A binder for this site has to cover an oily surface while accommodating the charges scattered around it. The target, a J domain-containing protein from a Verrucomicrobiota bacterium, presents helices studded with aromatic and aliphatic side chains, along with arginines, carboxylates and a loop with exposed backbone. Every structure and binding effect described here was computed, and none was measured.

Target sequence: MTDFFAGLRMPARPWLDPDAVKDIYVRLSEALHRQAGSQDELAVLNRAYQVLSNPATRVEHLLSLTGAASGTRRIDPVMGEVFGRVANCLREADLLLGEISVQNSALARALQLQRVHGLQGDLDNLVRELAAQEAQRLEALRELDQVWQHQPADAREALAQVALDLTFLQKWQGQIRERLLRMDEMMG

Starting binder: MTIEDVRRLVASLRKYIDAEDARDPAVGYGVRAEEYLRVGEELLDPDFEDLREAFEDEVERLLRER

Predicted starting complex, target first:
């Protein structure tokens, strides 16, 4: 089993300073280029950075190194409500983008542009809400990191849940930003 | 992830499907549900393929109850 923490010379823990992870990656990458390191070595380093720079994949990797079974992963009521809101906004965005792409009437286009502006605002607000939910999970991660330093077994289940929540939140933000990009391209 | 979690996700979608159907019933409840099903599936992580299948089954159950 590959240990990406060892590959980046980082301690194996749930929370890592993102600047520290980036700085070590840059230094090791430059050292490999100076030594004419193989493409395989660089690929492993790049993978380690990708995994450890993302808190969700970092925690999943950390837990996999322990080999112990994780607890049942759940969708709590807050995540369930957010899921529905995201789904609703994306559905509206997809319908609107489809309507605009075939519209020929100047009046219909003007009305659609008003709808686009309104929806862009709603999507921006939703991204901010998802970012706030993400920040809450990152704060919980920092607290669980303290528990991990003393008793890793006491933190495992909660860490698995935080990683799941972060994975969904990251994916949902990406889907919303993809629609925002397409809407911006259609507007201008 | 449990069947209760799946039902929570579908219940969250149902609120919007019901509201849209009430606002414009001419479109049809099944058409509304299909729109939400497709977007809901895009929001599910690939690592949860069993969840995705359960989600599709629960939405189909919702349609049959209508």
């Amino acid at each position: 089993m590959t240990d990406f923490f060892a590959g980046l010379r980082m301690p194996a823990r749930p929370w890592l300073d993102p600047d520290a992870v980036k700085d070590i990656y840059v230094r090791l990458s430059e050292a490999l280029h100076r030594q004419a390191g193989s493409q395989d070595e660089l690929a492993v380093l790049n993978r380690a950075y990708q995994v450890l720079s993302n808190p969700a994949t970092r925690v999943e990797h950390l837990l996999s190194l322990t080999g112990a079974a994780s607890g049942t992963r759940r969708i709590d009521p807050v995540m369930g409500e957010v899921f529905g809101r995201v789904a609703n906004c994306l559905r509206e965005a997809d319908l609107l983008l489809g309507e605009i792409s075939v519209q020929n009437s100047a009046l219909a286009r003007a009305l659609q542009l008003q709808r686009v502006h309104g929806l862009q605002g709603d999507l921006d607000n939703l991204v901010r809400e998802l970012a706030a939910q993400e920040a809450q999970r990152l704060e919980a991660l920092r607290e669980l990191d303290q528990v991990w330093q003393h008793q890793p077994a006491d933190a495992r289940e909660a860490l698995a849940q935080v990683a799941l929540d972060l994975t969904f939140l990251q994916k949902w933000q990406g889907q919303i930003r993809e629609r925002l990009l397409r809407m911006d391209e259609m507007m201008g | 992830m449990t069947i209760e979690d799946v039902r929570r996700l579908v219940a969250s979608l149902r609120k919007y499907i019901d509201a849209e159907d009430a606002r414009d019933p001419a479109v049809g409840y099944g058409v509304r549900a299909e729109e939400y099903l497709r977007v809901g599936e895009e929001l599910l992580d690939p690592d949860f393929e069993d969840l995705r299948e359960a989600f599709e089954d629960e939405v189909e159950r919702l349609l049959r109850e209508r």

The binder had 66 residues in three helices, with the first two supplying most of the contacts. All mutations were in the binder, and residues numbered 73 and above belong to the target.

The first variant, K15R with L43M, was predicted to bind more strongly than the starting design. In helix 2, M43 kept the leucine's packing against the target's F83, V86, A87, L90 and W172, and its backbone hydrogen bond to W172. It let go of Q175, which bonded to the binder's E42 instead. In helix 1, R15 only grazed E81, where lysine had made a salt bridge. Flexible methionine may have fitted the hydrophobic patch better, but neither mutation was tested alone. Both were carried forward.

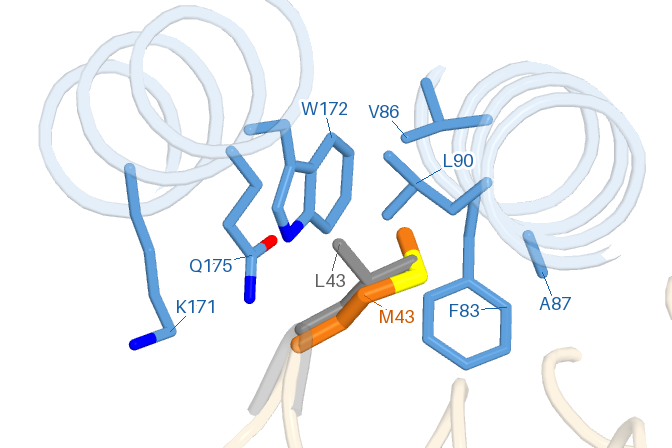
L43M near the target's F83, V86, L90 and W172, with the old side chain gray, the new one orange and target residues blue. These views use one predicted model apiece and draw its polar contacts as dashes; the description keeps to bonds found in a majority of the models.

For Y36Q, the predicted change in binding from the best design so far was a large decrease. Y36, in helix 2, had both packed against and hydrogen-bonded to the target's N88 and R91, and with glutamine no reliable complex emerged. Glutamine can form hydrogen bonds too, so the ring's reach and flat surface were probably what it could not replace.

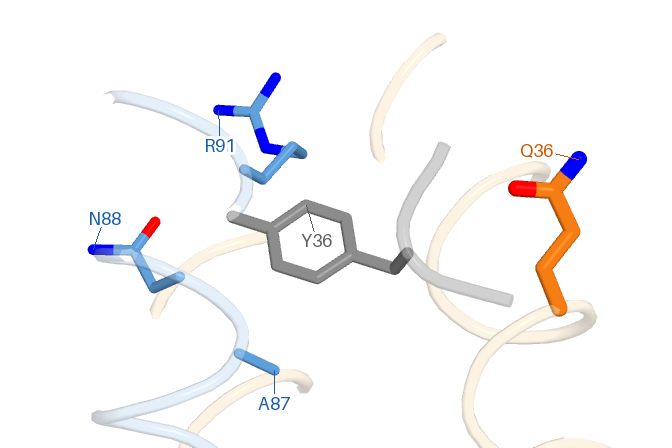
Y36Q overlaid on the earlier pose, beside the target's A87, N88 and R91.

I'd call S12N with R38I a heavy loser for predicted binding. S12, in helix 1, had hydrogen-bonded to the target backbone at G80 and G84, while R38, in helix 2, had no lasting contact. The variant found no convincing placement. Glycines let helices approach closely, so asparagine may have been too large, though R38I could also have contributed.

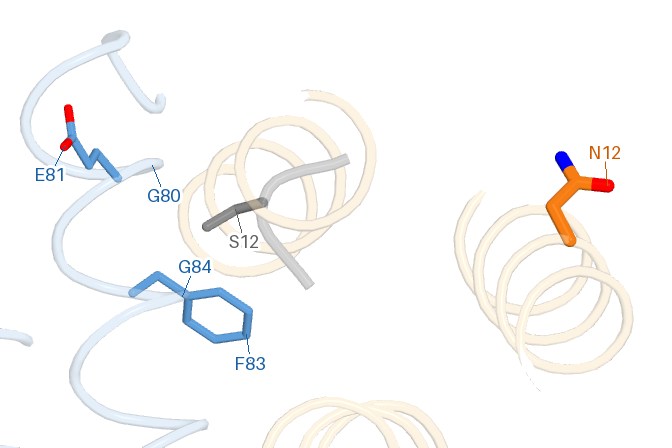
S12N overlaid on the earlier pose, near the target's G80 and G84.

When E35L and Y36F were applied together, predicted binding weakened sharply. These helix 2 neighbors had both held the target's R91, E35 through a salt bridge and Y36 through packing and a hydrogen bond. The modelled complex became unreliable, perhaps because the guanidinium group was left facing side chains that could no longer hydrogen-bond to it.

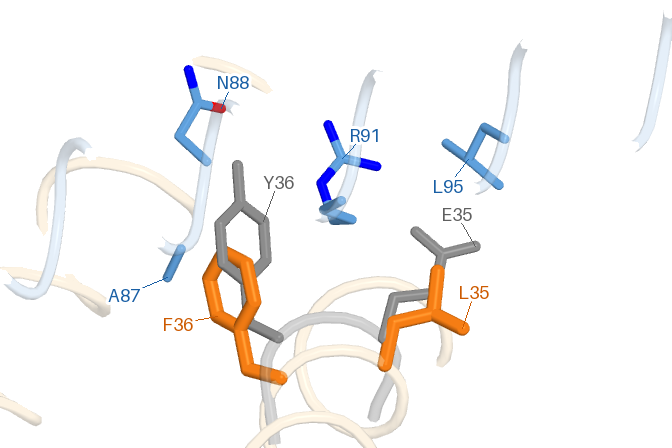
E35L and Y36F overlaid on the earlier pose, by the target's N88, R91 and L95.

After S12T and M43W, the binder was expected to bind far more loosely, and it had no dependable pose. Threonine kept the hydroxyl but added a methyl group at the close approach to G80 and G84. Tryptophan put a rigid double ring where methionine had lain between F83 and W172. Either could have crowded the interface.

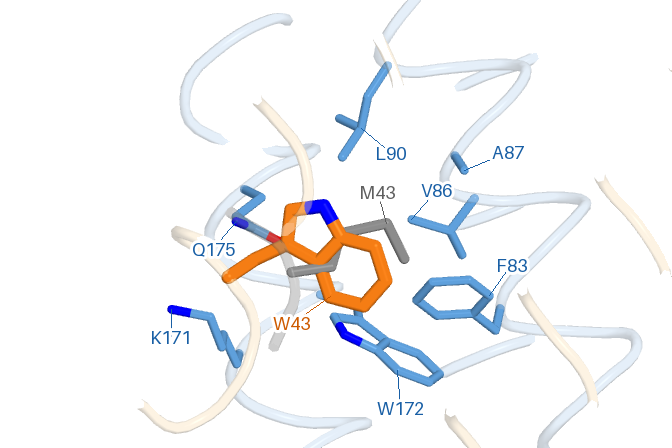
M43W overlaid on the earlier pose, among the target's F83, V86, L90 and W172.

With R8E and M43P, the complex was predicted to form much less readily, and no trustworthy arrangement was found. R8, in helix 1, had hydrogen-bonded to the backbone of I75 and lain against P77 and G80. Glutamate reversed its charge near the target's D76, while proline removed methionine's reach and may have distorted helix 2.

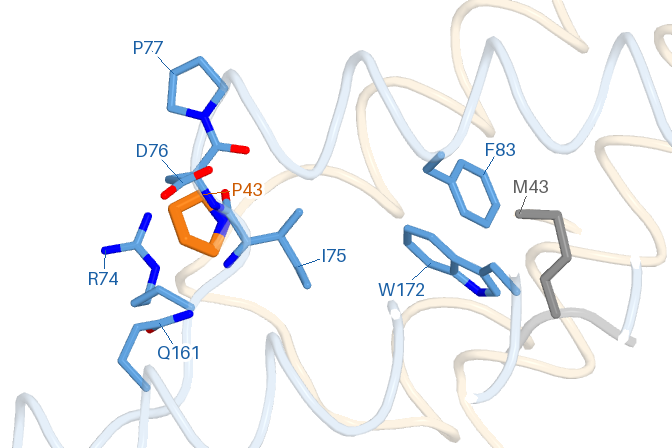
M43P overlaid on the earlier pose, with the target's I75, F83 and W172.

L13V, set against the best design so far, gave stronger predicted binding and was carried forward. This helix 1 position packed against the target's F83 both before and after. Elsewhere, the binder's M1 reached L164, E20 hydrogen-bonded to N88 and E35 touched L95, although L44 lost F168. The smaller side chain may have let the helices settle differently, since the local contact alone did not explain the gain.

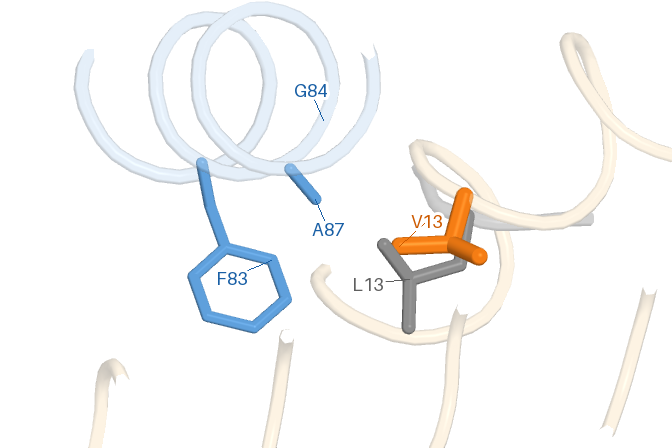
L13V beside the target's F83, G84 and A87.

The computed change for V39D with G40I, both in helix 2, was a large decrease in binding. D39 formed a salt bridge with R91 but gave up valine's packing on A87, L90 and R91. I40 pressed against F83, which glycine had scarcely reached, and the E20 bond to N88 disappeared. The new contacts probably could not pay for putting a carboxylate on a nonpolar patch, adding bulk in a narrow space, or both.

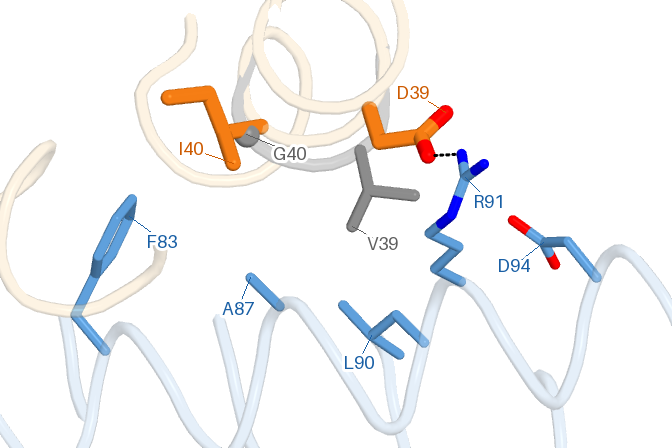
V39D and G40I near the target's F83, A87, L90 and R91.

I'd call Y16R neutral for predicted binding, and it was not kept. The helix 1 tyrosine had rested on G84, R85 and N88. Arginine left N88 but added a salt bridge to E81 and a hydrogen bond to the G84 backbone, apparently an even trade.

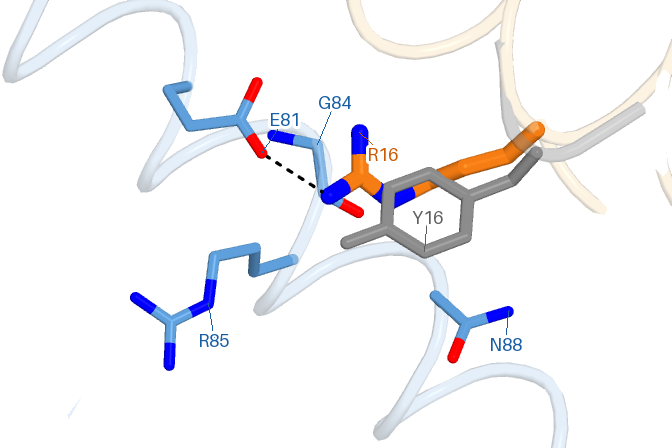
Y16R with the target's E81, G84, R85 and N88.

When R8A and F48Q were applied, modelled binding weakened greatly. A8 touched only I75, losing arginine's backbone hydrogen bond and its packing along D76, P77 and G80. F48, in the loop after helix 2, had covered L164, T167 and F168, but glutamine made no stable contact. The binder shifted and M1 lost its backbone bond to R73, plausibly because two nearby supports had gone together.

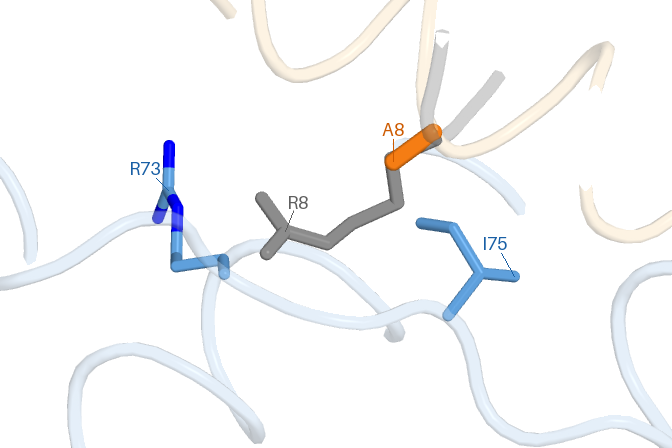
R8A near the target's R73 and I75, with the old binder overlaid on the new pose.

After Y16E and F48A, the binder was expected to bind more loosely. E16 still lay against G84, R85 and N88, whereas A48 no longer engaged L164, T167 or F168. That made the missing phenyl ring the likelier cause, although the pairing left this unproven.

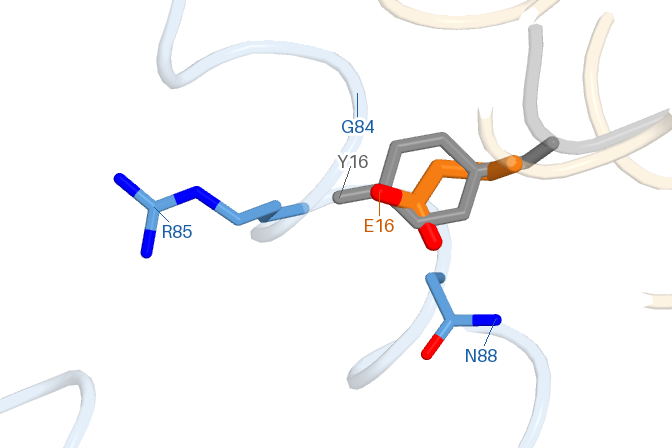
Y16E against the target's G84, R85 and N88.

With R8W and F48V, the complex was predicted to form far less readily. W8 retained packing on P77 and G80 but lost the hydrogen bond to I75, and M1 again lost its bond to R73. V48, though hydrophobic, failed to hold the patch around F168, which suggested that the position needed reach as well as oiliness.

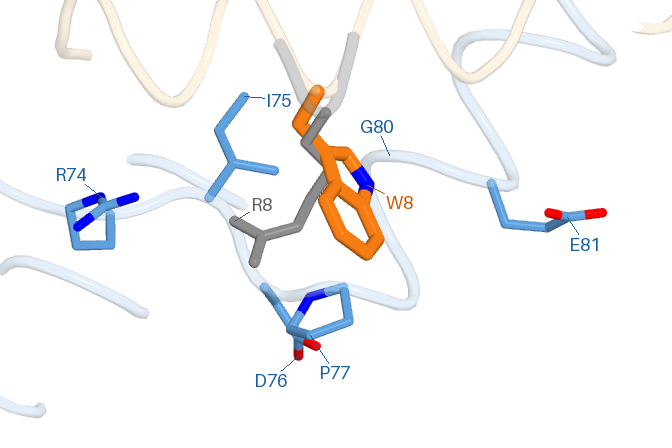
R8W along the target's I75, D76, P77 and G80.

D5S, compared with the best design so far, was much weaker in predicted binding and gave no credible complex. D5, early in helix 1, had packed against the target's loop, forming a salt bridge with R74 and a hydrogen bond to the I75 backbone. Short, neutral serine presumably could not do both jobs.

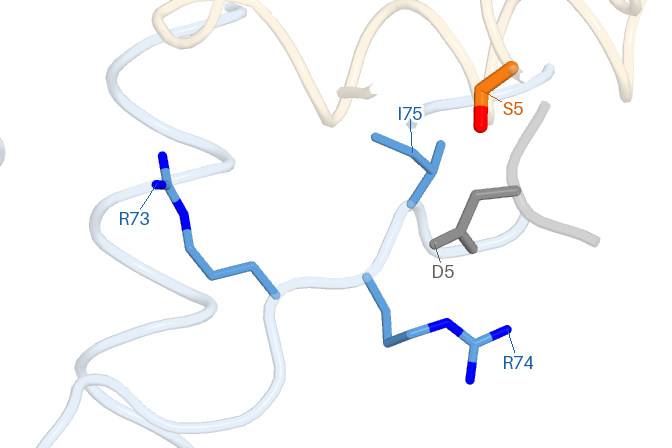
D5S overlaid on the earlier pose, next to the target's R73, R74 and I75.

For S12W with E35D, the predicted change was a steep decrease in binding, with no reliable pose. Tryptophan was probably too big for serine's place against G80 and G84. Aspartate kept the charge of E35 but had less reach toward R91 and L95, so it may have shared the blame.

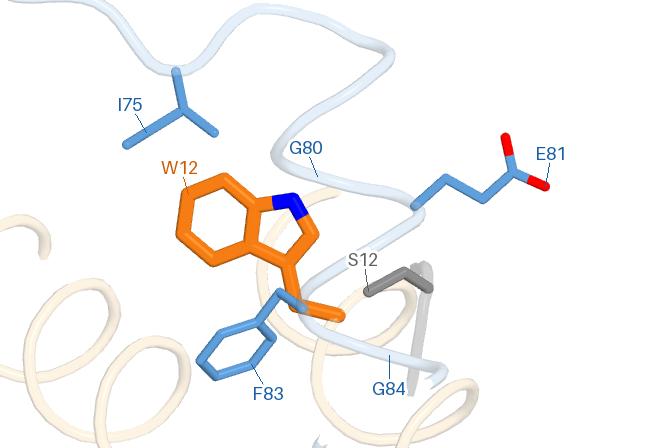
S12W overlaid on the earlier pose, by the target's G80, F83 and G84.

I'd call R8Y neutral for modelled binding, so arginine stayed. Tyrosine kept the packing on P77 and G80, exchanged the backbone hydrogen bond at I75 for one at P77, and removed a positive charge near R74. Arginine was therefore replaceable, which cast more suspicion on the partner mutations in the earlier position 8 variants.

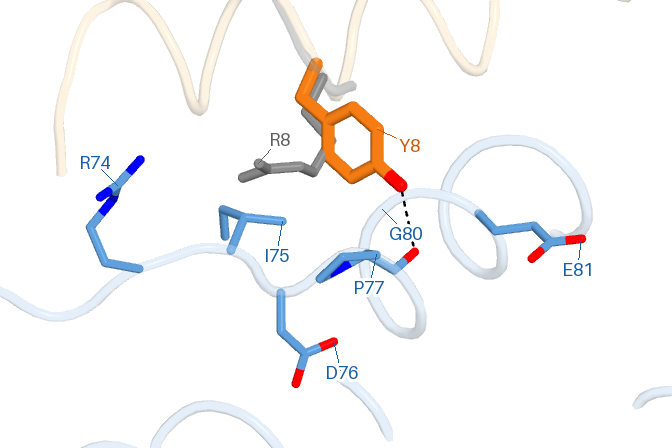
R8Y near the target's R74, I75, P77 and G80.

When L9R was applied, predicted binding weakened drastically. L9, in helix 1, had packed against F83. Arginine instead formed a salt bridge with E185 in a displaced pose, and M1 lost R73, I75 and L164. The cost of burying a charge against F83 probably drove the move.

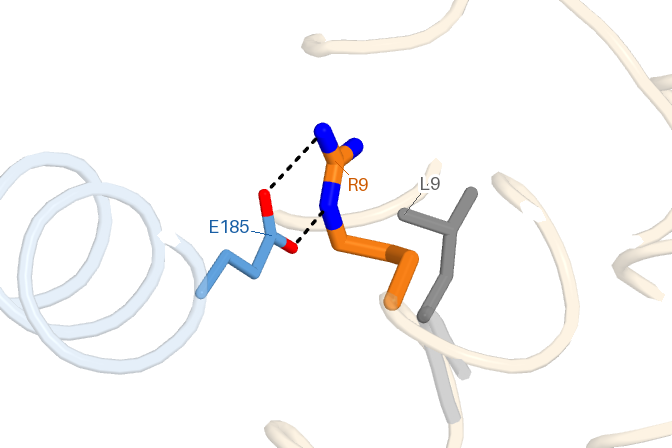
L9R with the target's E185, the old binder overlaid on the new pose.

After E4D and L44E, the binder was expected to bind much more loosely and could not be placed with confidence. Aspartate shortened the helix 1 side chain that had paired with R74. Glutamate put a charge where L44, at the end of helix 2, had touched F83. The latter seemed the harsher change, but the two were not separated.

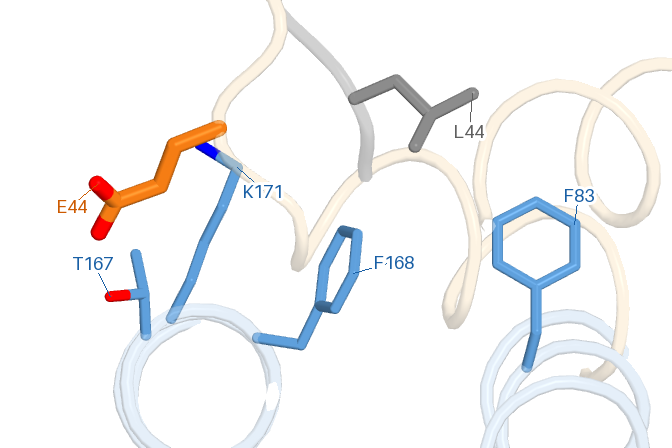
L44E overlaid on the earlier pose, near the target's F83, F168 and K171.

With E35Q, the complex was predicted to form about as readily, and the mutation was not adopted. Glutamine preserved the packing on R91 and L95 and replaced the salt bridge with a hydrogen bond. A polar side chain of the same length apparently served without the charge.

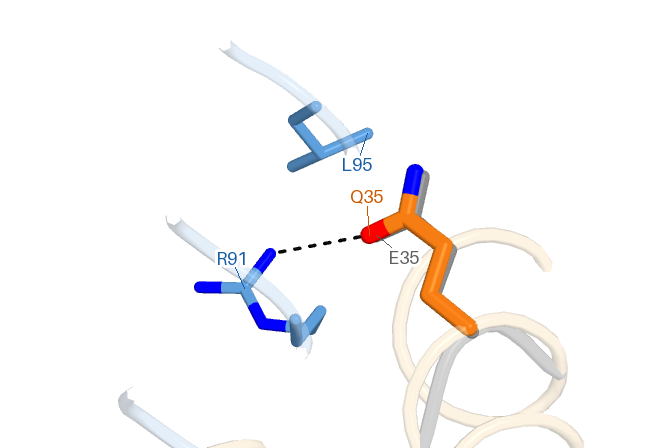
E35Q beside the target's R91 and L95.

The best design overall carried L13V, K15R and L43M. It was predicted to bind far better than the starting design, with a confidently modelled interface.

Final binder: MTIEDVRRLVASVRRYIDAEDARDPAVGYGVRAEEYLRVGEEMLDPDFEDLREAFEDEVERLLRER

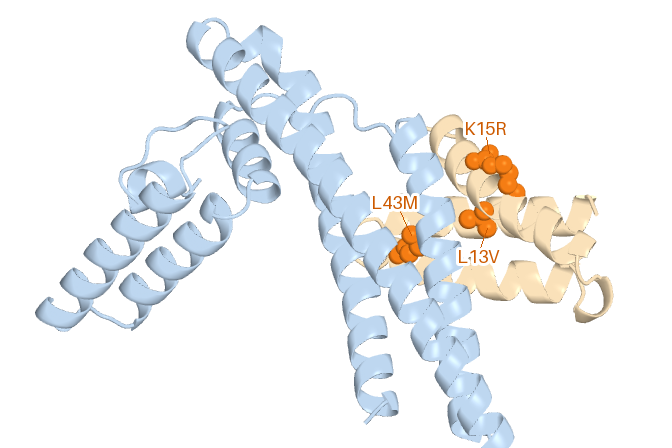
The final complex, with the target pale blue, the binder pale orange and the side chains that differ from the start as orange spheres.

The predictions favor a closely fitted nonpolar center around the target's F83, A87, L90 and W172, supplied by the binder's L9, V13, V39, M43 and L44, with F48 covering the patch at F168. Around that center, they favor D5 holding R74 and the loop backbone, a small serine at 12 against G80 and G84, and Y36 against N88 and R91. The clearest evidence came from single mutations at 5, 9, 13 and 36, while support for the others rested on pairs. There was more freedom at the edges: arginine or tyrosine at 8 and 16, and glutamate or glutamine at 35. The predictions argue against charges in the nonpolar center, added bulk where the helices meet closely, and the loss of the rings at 36 and 48.